The starting design was a 73-residue helical minibinder that had no dependable modelled position on its target, small ribosomal subunit protein uS11. Every structure and binding outcome described here came from computation, and none was measured.

Target sequence: MAVAKKRKVKKNIPEGIVYIYSTFNNTIVTISDKQGNVVSWCSAGVLGFKGSRKSTPFAAQNALADAAKKAADCGMRKVEVKVKGPGPGREAALRALVSTGFEVSRIYDVTPVPHNGCKPPKRRRV

Starting binder sequence: SPSPEELAIEFLNMYEEFKNELEEEAYAAGERLAKSPALGAKFMRELIEKMAEGQFDFTAEGFAKELKAFVAQ

Folding the sequences together gives this model.
Amino acid sequence: MAVAKKRKVKKNIPEGIVYIYSTFNNTIVTISDKQGNVVSWCSAGVLGFKGSRKSTPFAAQNALADAAKKAADCGMRKVEVKVKGPGPGREAALRALVSTGFEVSRIYDVTPVPHNGCKPPKRRRV
Amino acid sequence: SPSPEELAIEFLNMYEEFKNELEEEAYAAGERLAKSPALGAKFMRELIEKMAEGQFDFTAEGFAKELKAFVAQ
């Protein structure tokens, strides 16, 4: 086990946020630290699923597992989950997340509804 | 870190997802990015950063907005 730096961020990131972006035809999983820095991501498309195979629960499970493994290599153990979109991969990815061994502290459904209707949260961009 | 190739593939996946729902200005932007893997990868990298901050609506409208903003700069 000599390659510690290549697969890890230079420090442990014990907590993070898992974003599951799911539509009818794709699932994208992005994992960040608490500051919004991307730690890992994966999608059904990047894994090589094509056409209707990208919209299967199986493709979503694989995308989640891939991103989660990369984050776990950085020491991540506890996550909040933010789910966006109604696609069939949403539940499959959530189930796969439980199987990863992460401690899931909260799950938010952030499907795009009143972000522009009331006072949406602001985010910093540089 | 995702490679430019992975990012370009994911752009095409998202574009295929939404292209039939895009109005003409966004569709034109998407076609332009689809012809250039480098532009698709750059767009997708920026989009992933927005995703990690919760700043992206994963809908045809949200995607169209981002496409138009990207080509406008």

Each mutant was made from the running best, initially the starting design, and compared with it. Edited positions always belong to the binder.

## Mutant 1: position 17

The edit p.Glu17Asn, in the first helix, lowered predicted affinity and was set aside. It exchanged a carboxylate for a shorter, neutral amide. Neither design could be placed reliably, so no contact explained the difference.

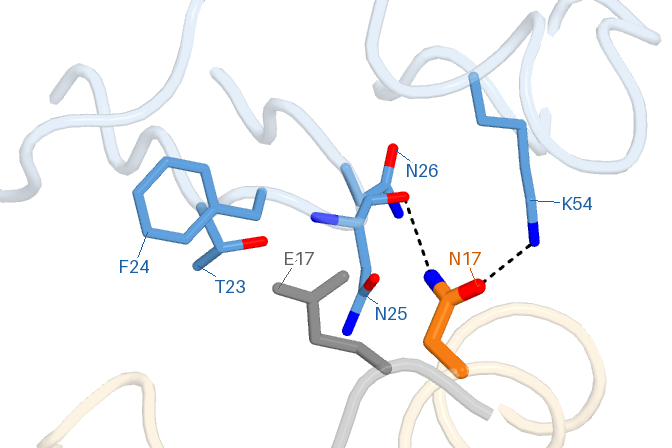
The edit p.Glu17Asn, with the old side chain in gray, the new one in orange and target residues, including Thr23, Phe24 and Asn25, in blue. Only one of the repeated predictions is pictured each time, with dashes for its possible hydrogen bonds; some don't hold up in repeat predictions, and the text doesn't count them.

## Mutant 2: position 55

With p.Gln55Arg, predicted affinity was essentially unchanged. The added positive charge in this loop left the binder's placement as uncertain as before, and glutamine stayed.

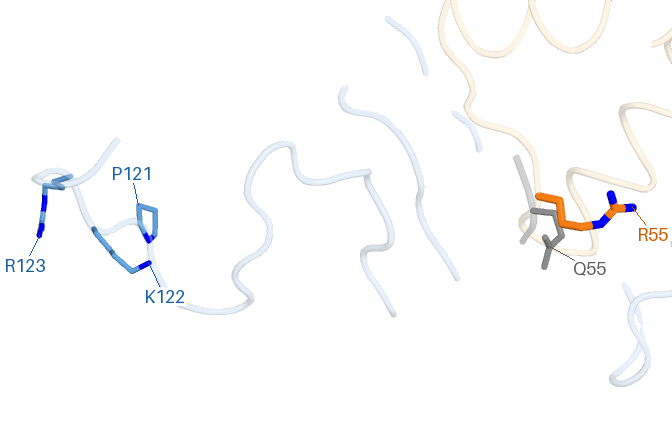
The edit p.Gln55Arg with target residues Pro121, Lys122 and Arg123.

## Mutant 3: position 58

Predicted affinity was higher after p.Phe58Pro, and this mutant became the running best. The binder now took a well-defined position, with the loop proline resting against target Tyr21 and Lys84. Proline restricts the backbone and often sits well on aromatic rings, so it may have both shaped the loop and supplied a suitable surface.

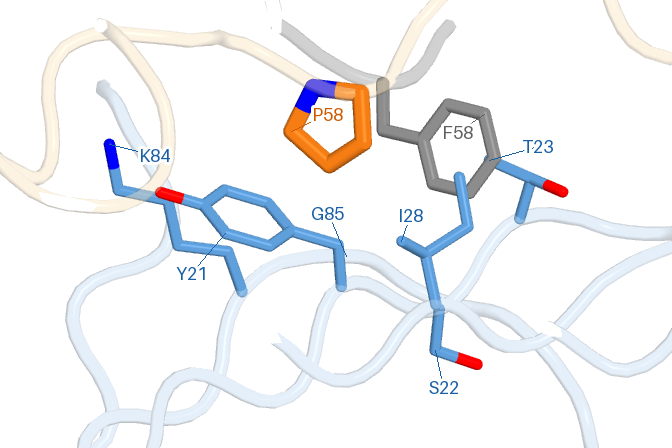
The edit p.Phe58Pro near target Tyr21, Thr23 and Lys84.

## Mutant 4: position 17

The mutant carrying p.Glu17Ser had much lower predicted affinity and was discarded. Glutamate had formed hydrogen bonds to target Thr23 and to the backbone of target Phe24 and Asn25, while also lying against Asn25. Serine was probably too short to span these partners, and the binder lost its defined placement.

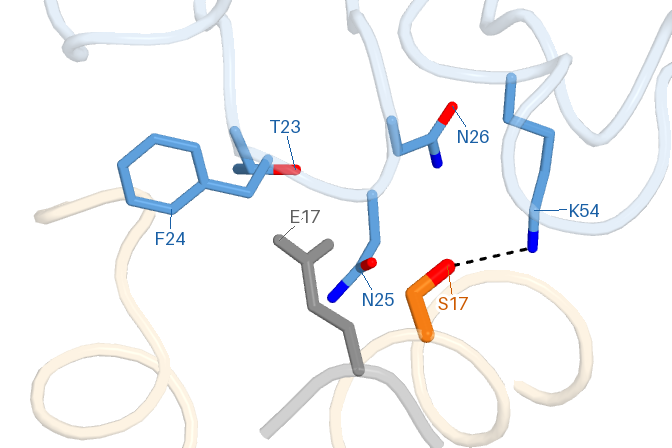
The edit p.Glu17Ser beside target Thr23, Phe24 and Asn25.

## Mutant 5: position 10

After p.Glu10Met, also in the first helix, predicted affinity fell far below that of the running best. Glutamate had hydrogen-bonded to target Asn26 and Ser43 and leaned on target Trp41. Methionine offered similar reach but little capacity for hydrogen bonding, a likely reason why no reliable arrangement remained. Glutamate was retained.

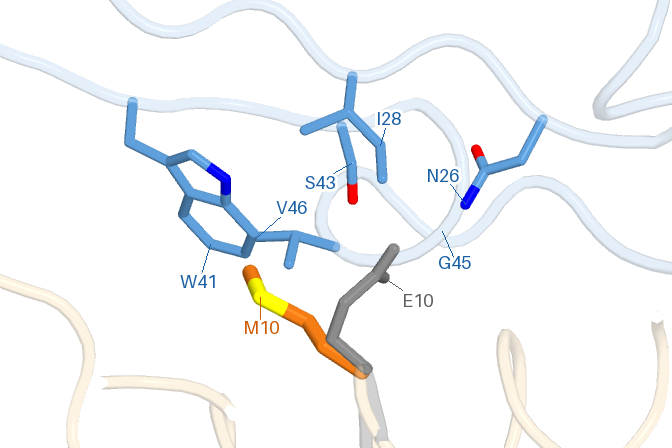
The edit p.Glu10Met, overlaid on the earlier design's pose, with target Asn26, Trp41 and Ser43.

## Mutant 6: position 18

The edit p.Phe18Gln sharply lowered predicted affinity and was not kept. The phenylalanine ring had extended from the first helix onto target Thr23, whereas with glutamine the whole complex became uncertain. The ring may have provided a nonpolar cover for the threonine, or supported the binder's own fold.

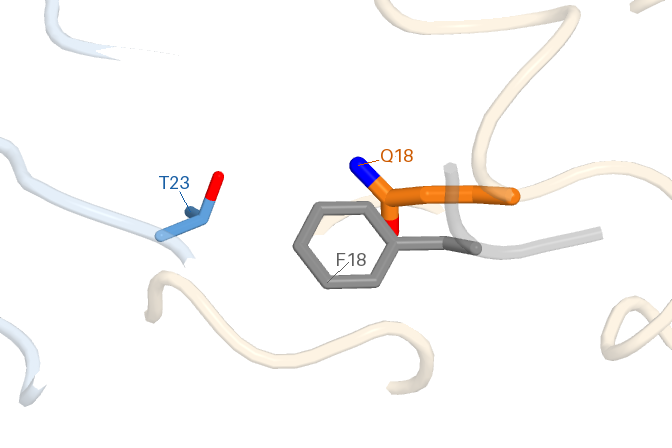
The edit p.Phe18Gln next to target Thr23.

## Mutant 7: position 17

Predicted affinity was far lower with p.Glu17Phe, so glutamate stayed. An aromatic ring could not reproduce the hydrogen bonds to target Thr23, Phe24 and Asn25, and the binder had no settled position. Together with the serine result, this suggested that the site required both reach and a hydrogen-bond acceptor.

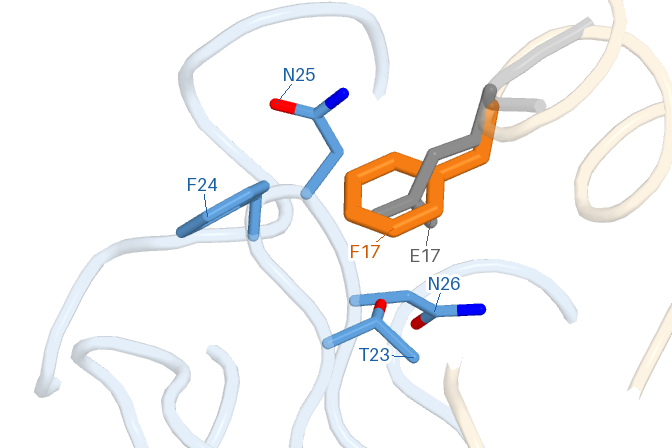
The edit p.Glu17Phe, superimposed on the earlier design's pose, with target Thr23, Phe24, Asn25 and Asn26.

## Mutant 8: position 10

Introducing p.Glu10Leu gave much lower predicted affinity, and the running best stood. Leucine had no polar group to offer target Asn26 and Ser43, and the binder again could not be placed with confidence. As with methionine, hydrophobicity near target Trp41 seemed a poor exchange for glutamate's hydrogen bonds.

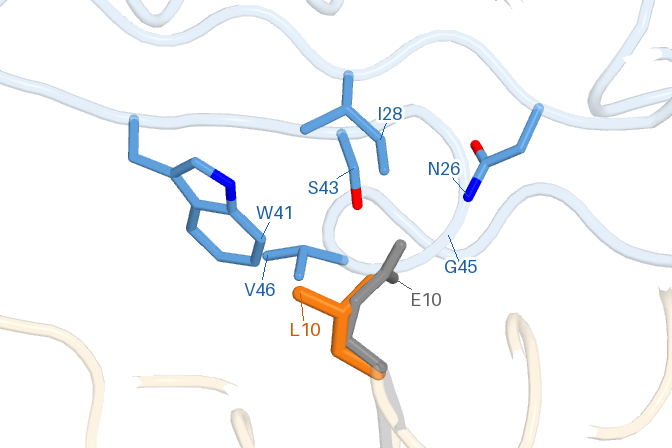
The edit p.Glu10Leu, laid over the earlier design's pose, with target Asn26, Ile28, Trp41 and Ser43.

## Mutant 9: position 50

In the third helix, p.Lys50Ile left predicted affinity about the same and was not adopted. Both side chains only grazed target Tyr21. Elsewhere, target Arg125 lost its hydrogen bonds with binder Asn20 and Leu22 and its salt bridge with binder Glu24, which suggested that these links to the target's tail contributed little.

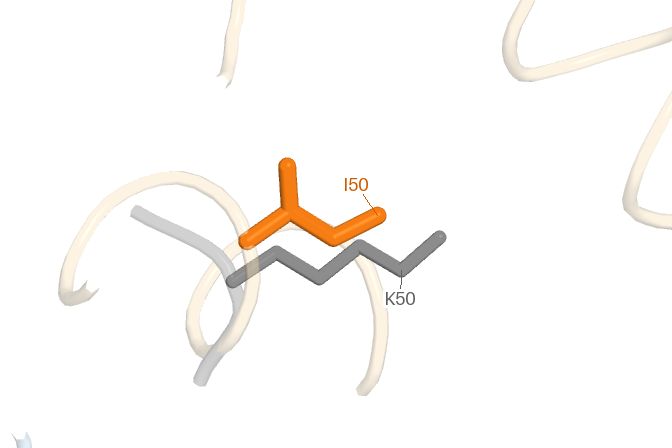
The edit p.Lys50Ile, with no target residue near enough to be drawn.

## Mutant 10: position 49

No appreciable change in predicted affinity followed p.Glu49Gln. Glutamate had made glancing contact with target Val38, while glutamine formed a hydrogen bond to the backbone of target Gly36. Binder Asp57 also parted from target Pro112. The gain and loss may have cancelled, or both may have been minor, and the edit was left behind.

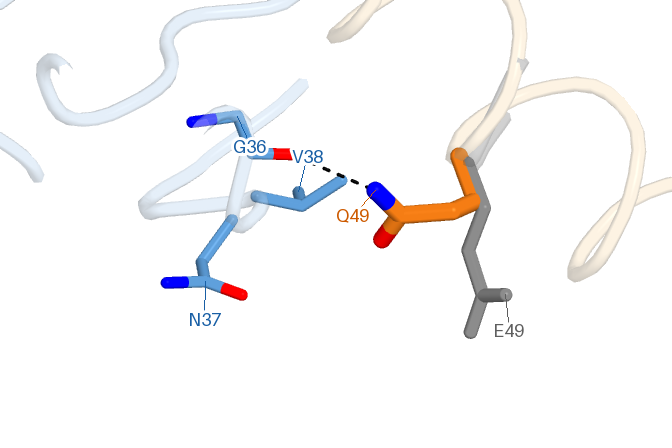
The edit p.Glu49Gln alongside target Gly36, Asn37 and Val38.

## Mutant 11: position 51

Predicted affinity dropped steeply with p.Met51Phe, which was rejected. Methionine, in the third helix, had nestled among target Tyr21, Ile28 and Thr30, with its backbone hydrogen-bonded to Tyr21. The mutant had no dependable placement, perhaps because a broad, rigid ring could not follow a surface that suited a flexible chain.

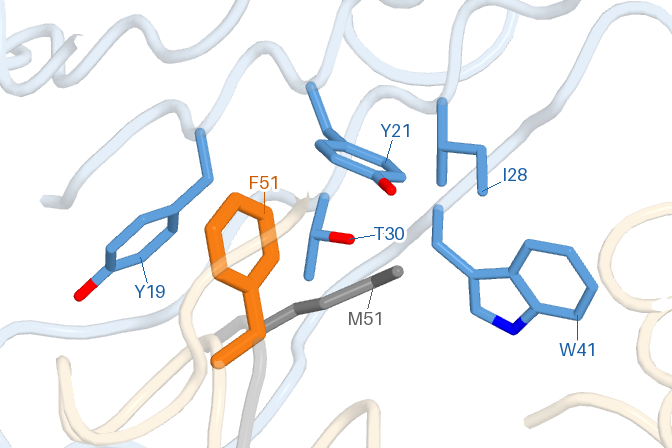
The edit p.Met51Phe among target Tyr19, Tyr21, Ile28 and Thr30.

## Mutant 12: position 53

The charge reversal p.Glu53Arg raised predicted affinity and was carried forward. Old and new side chains alike lay against target Gly36, so the contacts did not account for the gain. A change in longer-range electrostatics, or in the stability of the third helix, was possible.

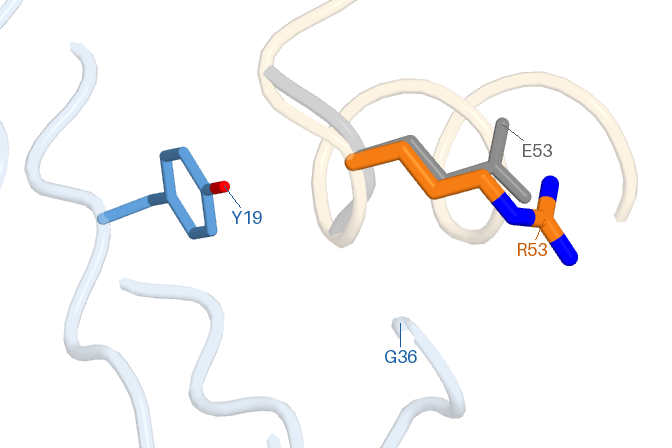
The edit p.Glu53Arg with target Tyr19 and Gly36.

## Mutant 13: position 52

With p.Ala52Gly, predicted affinity was higher, giving a new running best. The backbone hydrogen bond to target Ser32 persisted, although alanine's contact with target Val38 disappeared. Binder Asn13 also gained a hydrogen bond to target Lys54. Removing the methyl group may have let the end of the third helix settle more comfortably against the target.

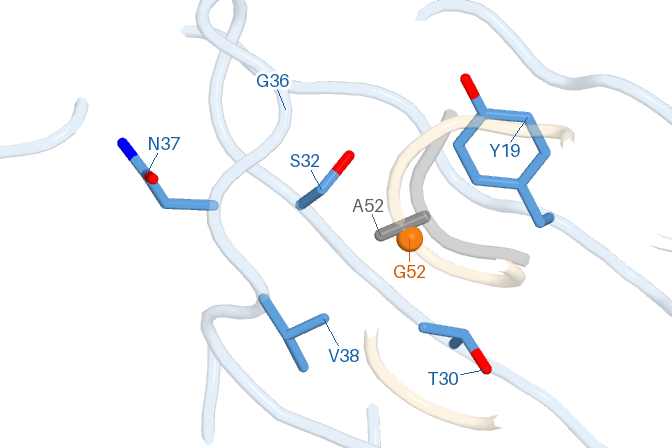
The edit p.Ala52Gly near target Thr30, Ser32 and Val38.

## Mutant 14: position 2

Near the binder's amino terminus, p.Pro2Ser produced higher predicted affinity and joined the running best. Proline had rested on target Trp41, and serine instead formed a hydrogen bond to it. Binder Glu10 also gained contact with target Val46, and the backbone of binder Met51 gained a hydrogen bond to target Thr30. The benefit may therefore have involved a small adjustment across the interface.

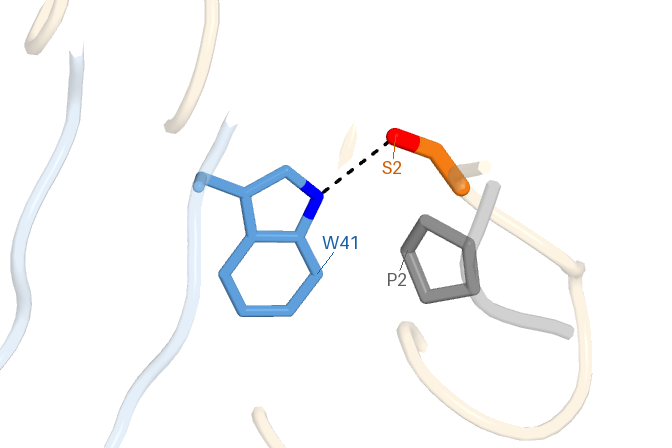
The edit p.Pro2Ser beside target Trp41.

## Mutant 15: position 52

The reversion p.Gly52Ala lowered predicted affinity, and glycine was kept. Alanine regained contact with target Val38 and preserved the backbone hydrogen bond to target Ser32. Comparisons in both directions thus favored glycine, suggesting that the methyl group cost more in overall fit than its added contact returned.

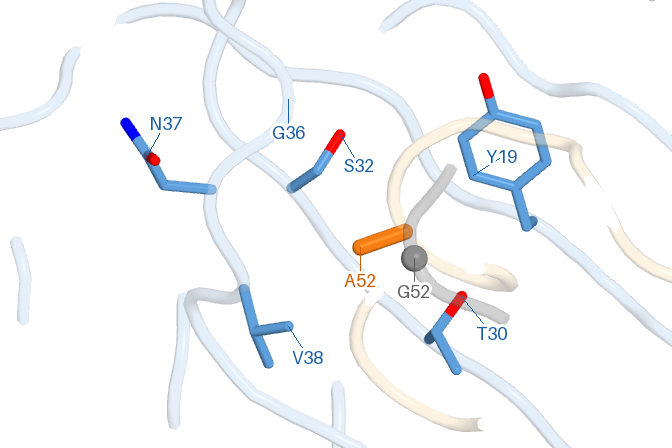
The edit p.Gly52Ala with target Thr30, Ser32 and Val38.

## Mutant 16: position 51

For p.Met51Ile, predicted affinity was much lower, and methionine stayed. Isoleucine still touched target Tyr21 and Thr30, but traded target Ile28 for Tyr19 and lost this position's backbone hydrogen bonds. Although binder Phe56 gained a backbone hydrogen bond to target Tyr21, binder Glu10 left target Val46, and binder Glu17 lost its bonds to the backbone of target Phe24 and Asn25. Branching close to the main chain plausibly shifted the binder enough to disturb the first helix.

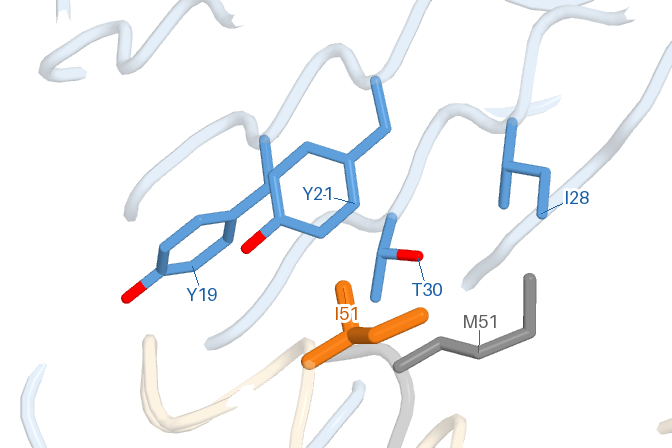
The edit p.Met51Ile amid target Tyr19, Tyr21, Ile28 and Thr30.

## Mutant 17: position 58

The edit p.Pro58Asp brought far lower predicted affinity and was dropped. Aspartate still lay against target Tyr21 and Lys84. The losses appeared farther away, where binder Glu17 released the backbone of target Phe24 and Asn25, and binder Phe18 separated from target Thr23. Since phenylalanine had also fared worse here, proline's value seemed to lie in holding the surrounding interface in register.

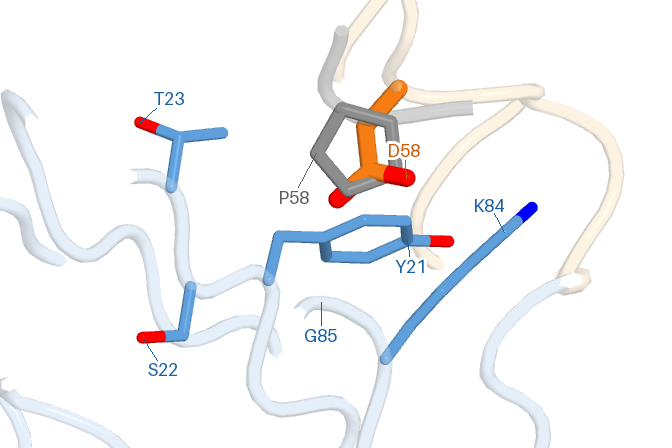
The edit p.Pro58Asp next to target Tyr21, Thr23 and Lys84.

## Mutant 18: position 10

Predicted affinity was lower with p.Glu10Phe, leaving the running best in place. The ring contacted target Ile28, Trp41, Ser43 and Val46, but gave up glutamate's hydrogen bonds to target Asn26 and Ser43. Wider packing apparently compensated only in part. The penalty was smaller than for methionine or leucine, although those had been tested in an earlier design.

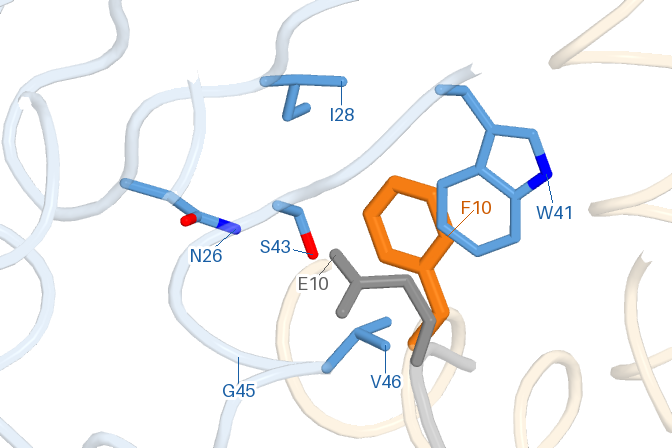
The edit p.Glu10Phe with target Asn26, Ile28, Trp41, Ser43 and Val46.

## The resulting design

The best design overall carried p.Pro2Ser + p.Ala52Gly + p.Glu53Arg + p.Phe58Pro. Its predicted affinity was far higher than that of the start, and its interface was modelled with confidence.

Final binder sequence: SSSPEELAIEFLNMYEEFKNELEEEAYAAGERLAKSPALGAKFMRELIEKMGRGQFDPTAEGFAKELKAFVAQ

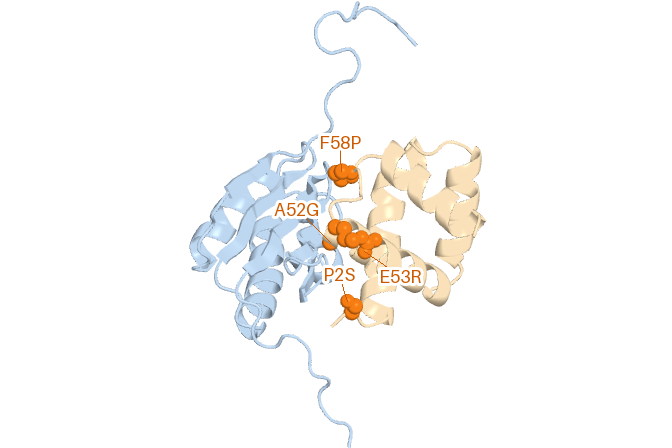
The whole final complex, with the target in pale blue, the binder in pale orange and the side chains that differ from the start as orange spheres.

## What the target favored

The predictions favored glutamate at binder positions 10 and 17, the former reaching target Asn26 and Ser43, and the latter target Thr23 and the adjoining loop backbone. They also favored binder Phe18 over a polar amide against target Thr23, and flexible, unbranched methionine at position 51 against target Tyr21, Ile28 and Thr30. Binder Leu7, Met14, Ile48 and Phe56 added nonpolar contact, but were never varied.

Around these anchors, the preferred binder had a rigid proline at 58 beside target Tyr21 and Lys84, a glycine at 52 beside target Ser32, and a serine at 2 hydrogen-bonded to target Trp41. Arginine was preferred to glutamate at 53, for reasons that remained unclear.

The changes to avoid, on these predictions, were hydrophobic replacements for either anchoring glutamate, shorter side chains at 17, a ring or branch at 51, and the loss of proline at 58. An extra contact alone did not ensure higher predicted affinity, and each side chain was best judged by its effect on the whole interface.